# A helical minibinder against a Lacticaseibacillus DUF2187 protein

The starting design is a 94-residue helical minibinder, modelled with its second helix lying across a DUF2187 domain-containing protein from Lacticaseibacillus.

Starting design: RLEAILRRIERFFRSLPPTRGNVAKAMLALARLVAYVEQEGESDLDAAAAELDEFMATLLAEDLSGSPRVSEEAMEEALRRAVEAARRRLRRLR

Target: MKQAKEGMVVLCRANGNMEHDFVGRIQKCYENSALVEILDYAPQDRVNVQDLIGRTVIAFNRMKRSQTTQLATTQNQVKESVG

Folding the sequences together gives this model.
Amino acid sequence: MKQAKEGMVVLCRANGNMEHDFVGRIQKCYENSALVEILDYAPQDRVNVQDLIGRTVIAFNRMKRSQTTQLATTQNQVKESVG
Amino acid sequence: RLEAILRRIERFFRSLPPTRGNVAKAMLALARLVAYVEQEGESDLDAAAAELDEFMATLLAEDLSGSPRVSEEAMEEALRRAVEAARRRLRRLR
Repeated sequence: MKQAKEGMVVLCRANGNMEHDFVGRIQKCYENSALVEILDYAPQDRVNVQDLIGRTVIAFNRMKRSQTTQLATTQNQVKESVG
Repeated sequence: RLEAILRRIERFFRSLPPTRGNVAKAMLALARLVAYVEQEGESDLDAAAAELDEFMATLLAEDLSGSPRVSEEAMEEALRRAVEAARRRLRRLR
């Protein structure tokens, strides 16, 4: 909360609209939450992201400052290098 | 009381043109309510409703006119699903 600012990239813990953790960029801060643009997400959330048109509101207590390398614990290798 | 807020959100967005953009705005409004309850609990739902009204006004000002239209039935179904998901989330917070 204290350090949340517009433009900040944050690791967001799963909420009601997202079933898995995701990476977002804060676009607008409110008192206890922010509108975030979804930058990266687990494949299982693809439909959820489409329904949200790439944005969601998430509480500050579900955010942490993060490096993009920590996002997506499921990484694309869940299906083991298809391809 | 919380249910009344959920119904108000659903009714409000049902009255808007049936577009994917308006469905997304409804999902954002519901997400904002869930985030509020997660942080503040149900101790001051009047404050929650006031912040939600302000947020919804902000959403109405956003121009998502480029989003595709959907049928009125599809809009109703999407809103029902979104409200149900929010209700499920709120139960988990209790």

Along helix 2, binder Ala24 and Met27 meet the target around Leu52, while Leu28, Ala31, Arg32 and Ala35 cover its strands. Further on, binder Glu38 pairs with target Arg62, and Gln39 and Glu40 reach target Asn32. Helix 3 places Phe55 against target Tyr30 and Val57, with further contacts coming from the binder's loop residue Glu62 and from Arg89 in helix 4. All structures and outcomes described here are computed predictions, not measurements.

## Helix 2 and the surrounding contacts

The predicted interaction with the target is essentially unaffected in the Met27→Arg mutant. In helix 2, methionine rests against target Asp51 and Leu52. Arginine keeps the Leu52 contact, forms a salt bridge with Asp51 and hydrogen-bonds to target Asn48. The cost of removing water from these polar groups may offset their pairing, and the starting design remains the running best.

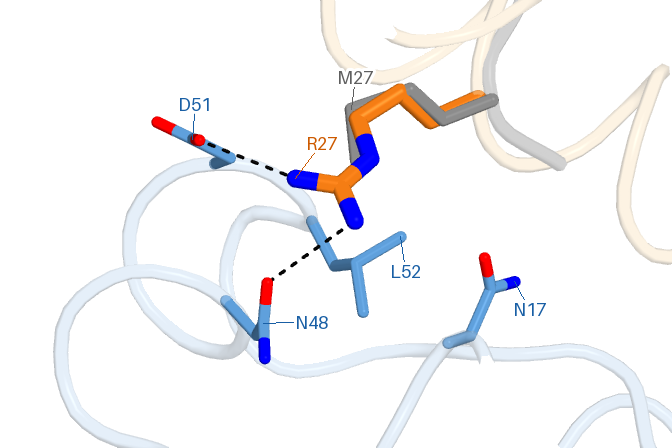
Met27→Arg, with the old side chain in gray, the new one in orange, and target Asn17, Asn48, Asp51 and Leu52 in blue. Dashes in these pictures mark polar contacts in a single prediction; the text counts only contacts that most of the models share.

The main point about Leu28→Pro + Ala31→Lys + Glu62→Asp is that it greatly weakens the predicted interaction. Originally, Leu28 lies against target Leu35, Arg55 and Thr56, Ala31 touches target Val57, and Glu62 pairs with target Arg55. The mutant cannot be placed reliably. Proline could distort the helix, lysine could crowd the strand and aspartate could fall short of its partner, but these effects are not separated here.

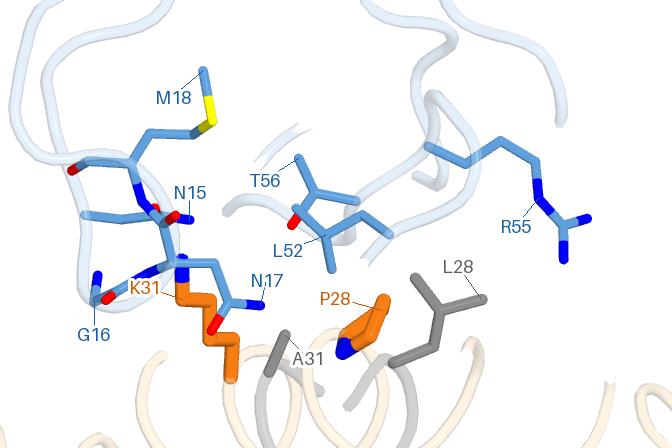
Leu28→Pro + Ala31→Lys laid onto the earlier pose, near target Asn17, Leu52, Arg55 and Thr56.

With Leu28→Ile + Ala35→Thr + Arg89→Leu, predicted affinity is sharply diminished versus the running best. No dependable arrangement emerges to show what becomes of the Leu28 packing, the Ala35 contact with target Ala59, or the Arg89 hydrogen bond to the backbone of target Asn15. Isoleucine and threonine branch close to the backbone and may suit helix 2 poorly, although no single edit can be blamed.

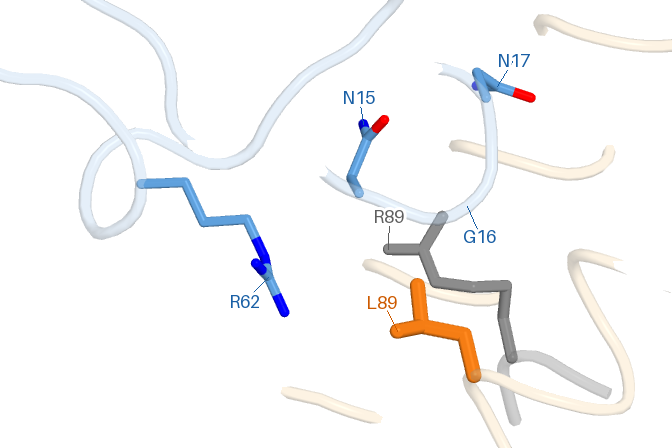
Arg89→Leu beside target Asn15, Gly16, Asn17 and Arg62.

Modelled binding after Leu28→Pro alone is far worse than that of the running best. The binder again has no well-defined position, so this edit needs no partners to disrupt the complex. Proline lacks both leucine's reach toward target Leu35 and the amide hydrogen that a helix uses, and either deficit could matter.

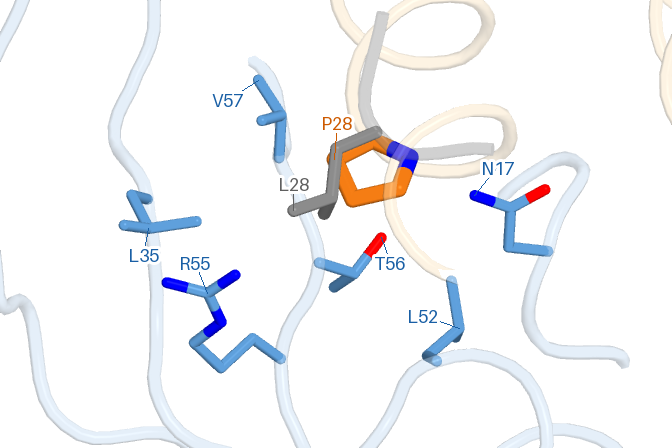
Leu28→Pro laid onto the earlier pose, facing target Leu35, Arg55, Thr56 and Val57.

What Glu51→Lys does is reduce predicted binding severely. This helix 3 glutamate sits near target Glu31, so reversing its charge might seem to turn repulsion into attraction. Yet the mutant's placement becomes uncertain, a result the original contacts do not explain.

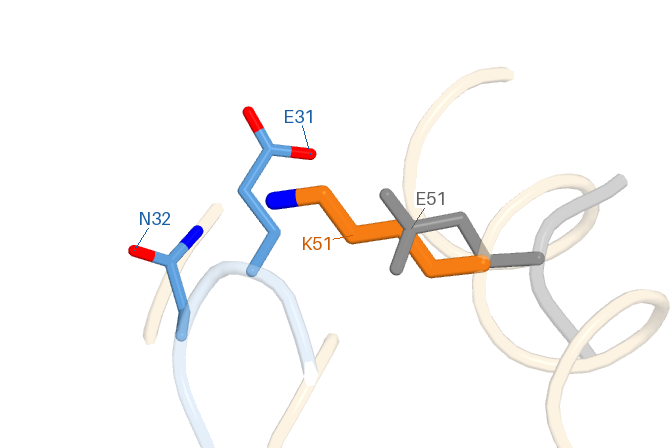
Glu51→Lys laid onto the earlier pose, near target Glu31 and Asn32.

The Ala31→Lys + Gln39→Thr + Glu40→His mutant is predicted to be a far looser binder than the running best. Beforehand, Ala31 fits against target Val57, while Gln39 touches target Asn32 and Glu40 hydrogen-bonds to it. Afterwards there is no trustworthy pose. Both mutants carrying Lys31 fare badly, consistent with limited room there, but that edit is never tested alone.

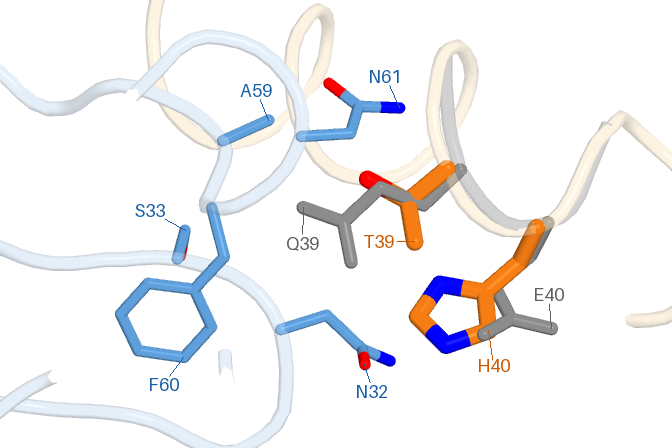
Gln39→Thr + Glu40→His laid onto the earlier pose, with target Asn32, Ala59, Phe60 and Asn61.

## The flanks at target Lys28 and Arg62

The computed interaction with the target benefits from Thr58→Glu. Threonine at this helix 3 position has no consistent partner, whereas the longer, negatively charged glutamate forms a salt bridge with target Lys28, plausibly anchoring the helix. Binder Glu38 and Gln39 also gain contacts with target Asn61. This mutant becomes the running best.

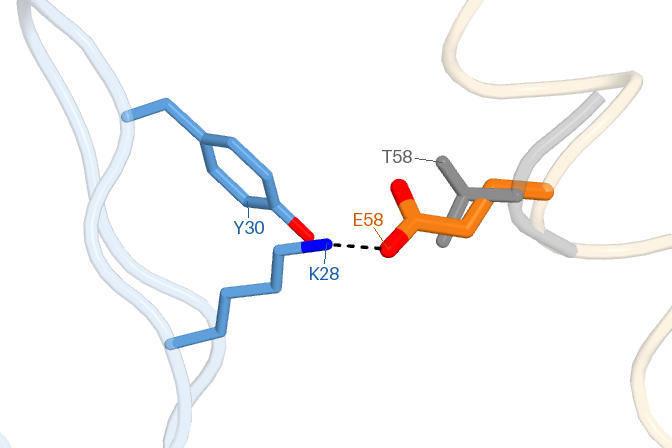
Thr58→Glu with target Lys28 and Tyr30.

The point to note about Arg89→Asn is that it leaves the predicted interaction much as it was. Arginine lies along target Asn15 and Gly16 and hydrogen-bonds to the Asn15 backbone. Asparagine touches Gly16 and bonds to that backbone instead. A shorter polar residue apparently serves this loop equally well, and the edit is not kept.

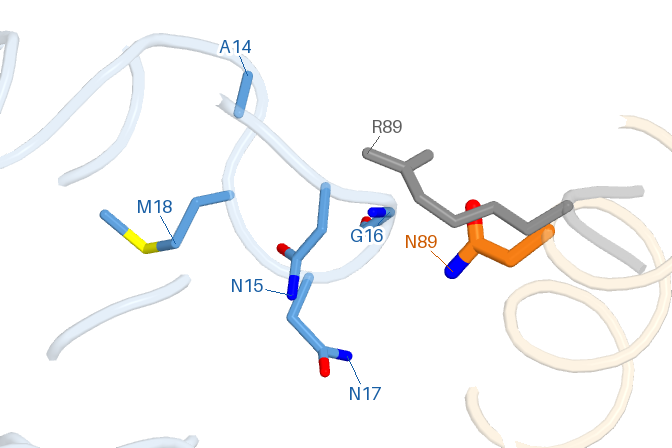
Arg89→Asn beside the target segment from Ala14 to Met18.

The effect of Glu38→Phe is to reduce expected binding greatly. Glutamate contacts target Asn61 and forms a salt bridge with Arg62. Phenylalanine leans on target Asn15 and Arg62 but cannot pair with the charge, and neighbouring binder Gln39 loses packing against target Ala59 and Asn61. Nonpolar bulk seems a poor substitute for an acid here.

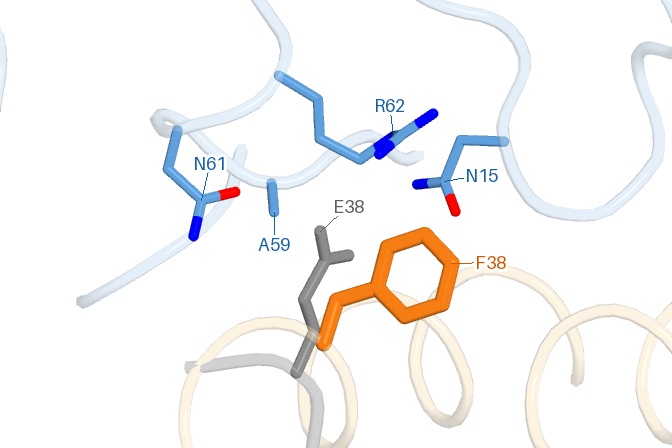
Glu38→Phe among target Asn15, Ala59, Asn61 and Arg62.

## The central face and its polar borders

Arg32→Phe yields a mutant predicted to bind more tightly than the running best. Both side chains lie against target Tyr30 and Val57, but a nonpolar ring probably suits these aromatic and aliphatic partners better than a charged group does. Elsewhere, binder Glu58 gains a hydrogen bond to target Tyr30 and Gln39 bonds to the Asn61 backbone, while binder Arg20 loses its bond to the backbone of target Gln50. Phe32 is carried forward with Glu58.

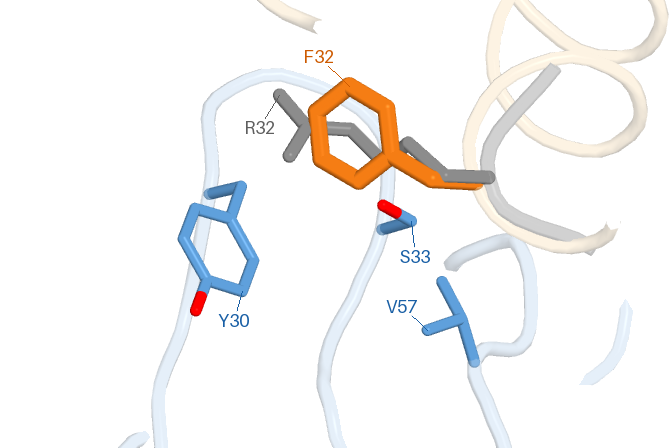
Arg32→Phe with target Tyr30, Ser33 and Val57.

The modelled interaction suffers heavily in the Glu38→Lys mutant. Glutamate touches target Ala59 and Asn61 and pairs with Arg62, whereas lysine keeps no stable contact and is presumably repelled by the arginine. Together with the phenylalanine result, this suggests that the position needs negative charge.

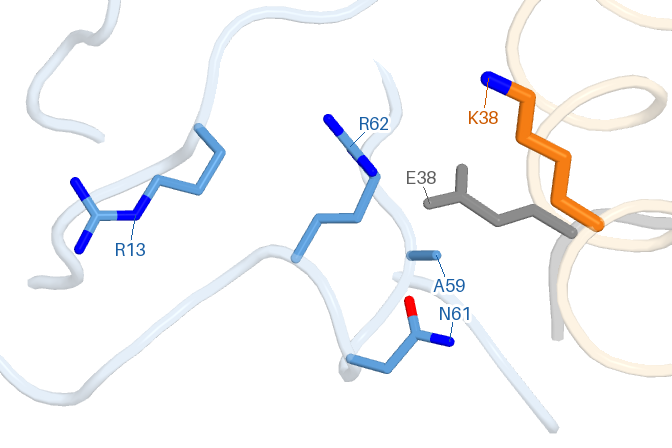
Glu38→Lys with target Arg13, Ala59, Asn61 and Arg62.

The finding for Tyr36→Trp is that it makes little difference to the predicted interaction. Tyrosine in helix 2 touches target Asn32, and the larger indole extends to Glu31 as well. Covering more of this polar loop appears insufficient by itself, and the running best is unchanged.

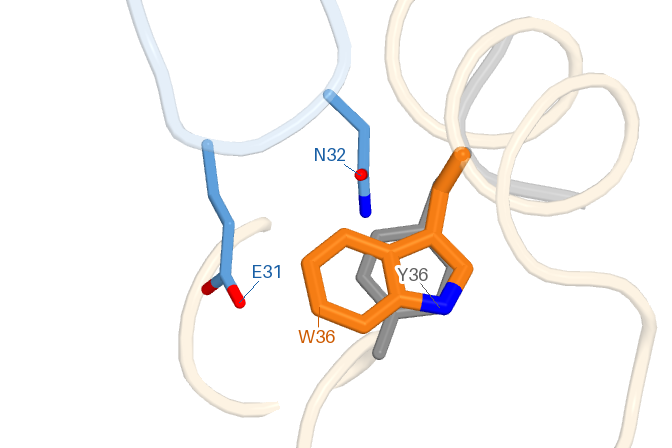
Tyr36→Trp beside target Glu31 and Asn32.

With Ala47→Arg, predicted affinity stays at the level of the running best. Alanine in helix 3 makes no lasting contact, while arginine reaches target Glu31 to form a salt bridge. Competition from water and the cost of ordering a flexible side chain may cancel the attraction. The mutant is not adopted.

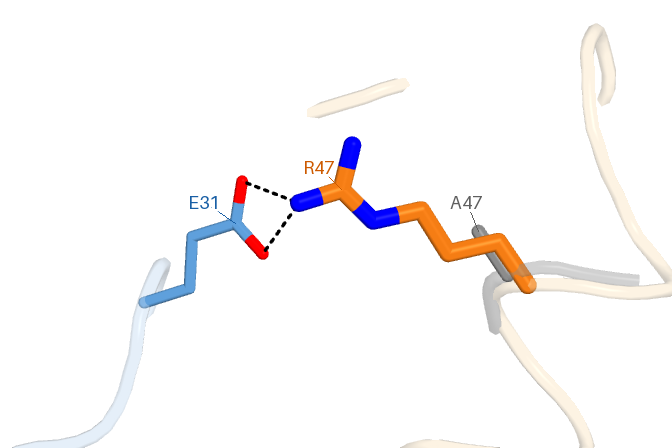
Ala47→Arg with target Glu31.

Computed binding after Met27→Ala + Phe32→Arg + Gln39→Ala is far worse than that of the running best. Ala27 only grazes target Asn17 and Leu52, giving up methionine's packing. Ala39 still touches target Asn32 but loses glutamine's hydrogen bonds to Asn61. Arg32 remains against target Tyr30 and Val57, yet reverses an earlier gain. That reversal probably contributes, while the share of each alanine is unresolved.

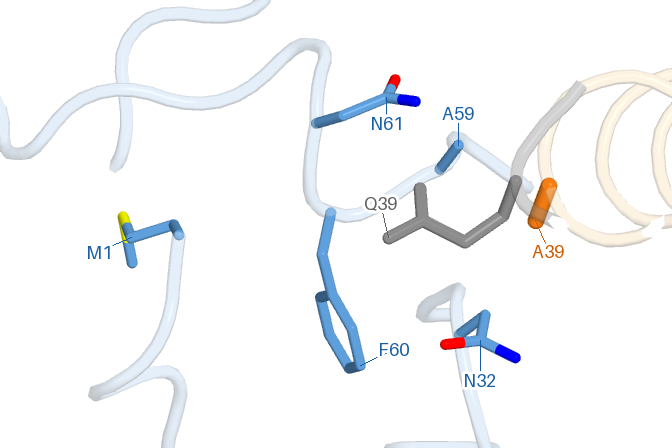
Gln39→Ala with target Asn32, Ala59, Phe60 and Asn61.

What Glu58→Val does is lower predicted binding. Glutamate pairs with target Lys28 and hydrogen-bonds to Tyr30, but valine scarcely reaches either. Like the original threonine, it is short, branched and uncharged, which supports the inference that reach and charge matter here.

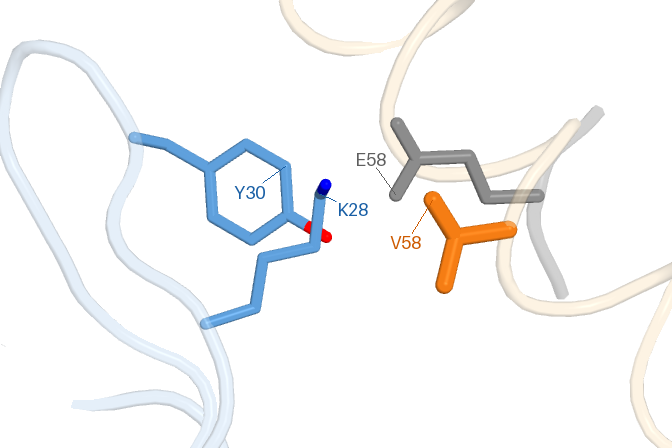
Glu58→Val with target Lys28 and Tyr30.

Phe32→Ser produces a binder expected to hold the target far more loosely than the running best does. Serine retains contact with target Val57 but loses Tyr30. Both arginine and phenylalanine span the pair, so covering the whole patch appears important.

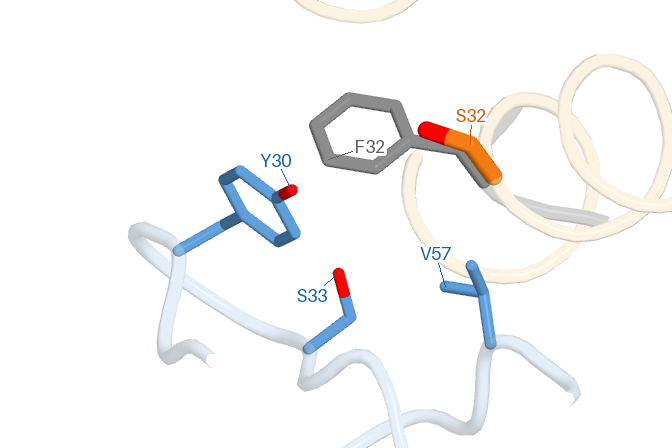
Phe32→Ser facing target Tyr30, Ser33 and Val57.

The predicted interaction suffers greatly with Leu28→Ala. The binder adopts a different pose, in which residue 28 leaves target Leu35, Arg55 and Thr56 for Leu52 and Ile53. Because alanine, unlike proline, favors helices, the likely common cause is loss of the leucine side chain that holds helix 2 in register.

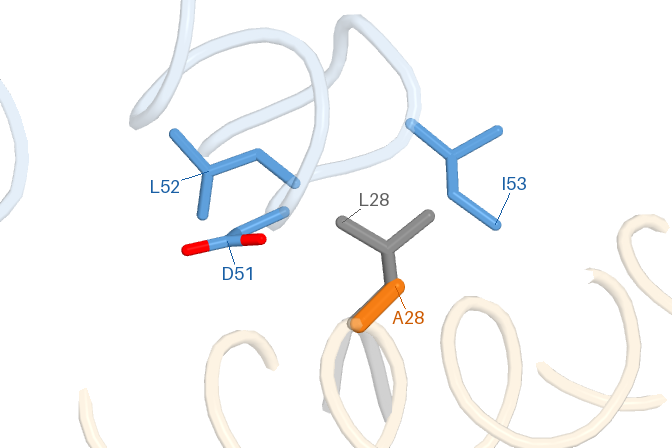
Leu28→Ala with the old binder laid onto the new pose, near target Asp51, Leu52 and Ile53.

## The target loop from Tyr30 to Asn32

The main point about Tyr36→Trp + Glu40→Ala + Ala47→Arg is that it strengthens the predicted interaction. Trp36 again extends from target Asn32 to Glu31, and Arg47 again pairs with Glu31, while Ala40 only brushes Asn32, where glutamate rested. Binder Glu38, Gln39 and Glu51 gain contacts with target Asn61, Phe60 and Tyr30, respectively. Removing an acid near this acidic loop may help, but Glu40→Ala is never tested alone, so its effect cannot be distinguished from cooperation with the individually neutral edits. All three are carried forward.

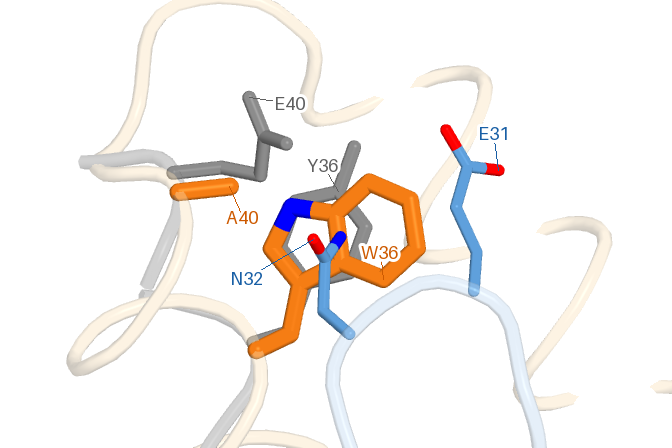
Tyr36→Trp + Glu40→Ala beside target Glu31 and Asn32.

With Glu51→Ile, the predicted affinity of the running best is retained. Glutamate touches target Tyr30 and Glu31 and hydrogen-bonds to the Glu31 backbone, despite their like charges. Isoleucine keeps only the packing against Glu31. Relief of repulsion may balance the lost contacts, and the edit is not kept.

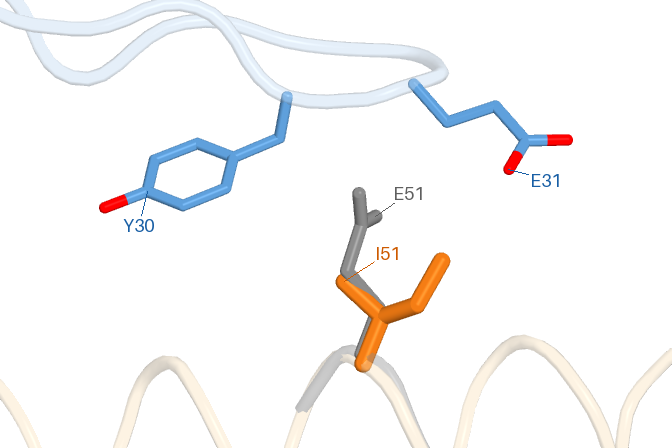
Glu51→Ile with target Tyr30 and Glu31.

## The interface as a whole

The best design overall carries Arg32→Phe + Tyr36→Trp + Glu40→Ala + Ala47→Arg + Thr58→Glu. Its predicted binding is far better than that of the starting design, and its interface is modelled with confidence.

Final design: RLEAILRRIERFFRSLPPTRGNVAKAMLALAFLVAWVEQAGESDLDRAAAELDEFMAELLAEDLSGSPRVSEEAMEEALRRAVEAARRRLRRLR

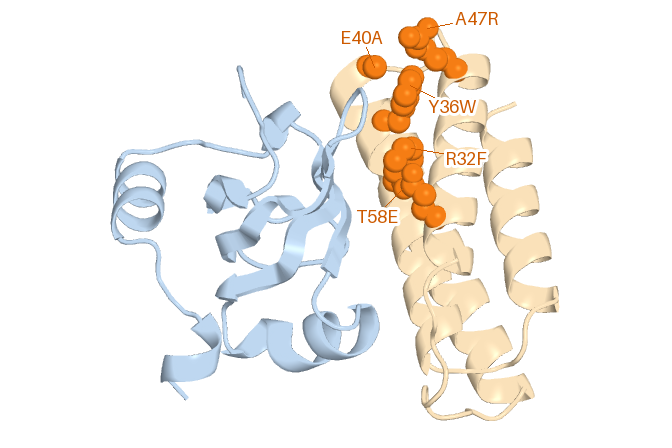
The final complex, with the target in pale blue, the binder in pale orange and side chains that differ from the start as orange spheres.

The predictions favor a binder with a nonpolar centre flanked by acids. At the centre, Leu28 fits against target Leu35, Arg55 and Thr56, and an aromatic residue at position 32 joins the unvaried Phe55 over target Tyr30 and Val57. On the flanks, Glu38 pairs with target Arg62 and Glu58 with target Lys28. Binder Gln39 supplies hydrogen bonds around target Asn61, although its contribution is not isolated. At target Glu31 and Asn32, the favored arrangement is Trp36, Ala40 and Arg47 together.

Binder positions 27, 51 and 89 tolerate arginine, isoleucine and asparagine, respectively, without predicted gain. The changes to avoid are proline or alanine at 28, a small polar residue at 32, loss of the acid at 38 or 58, and lysine at 51.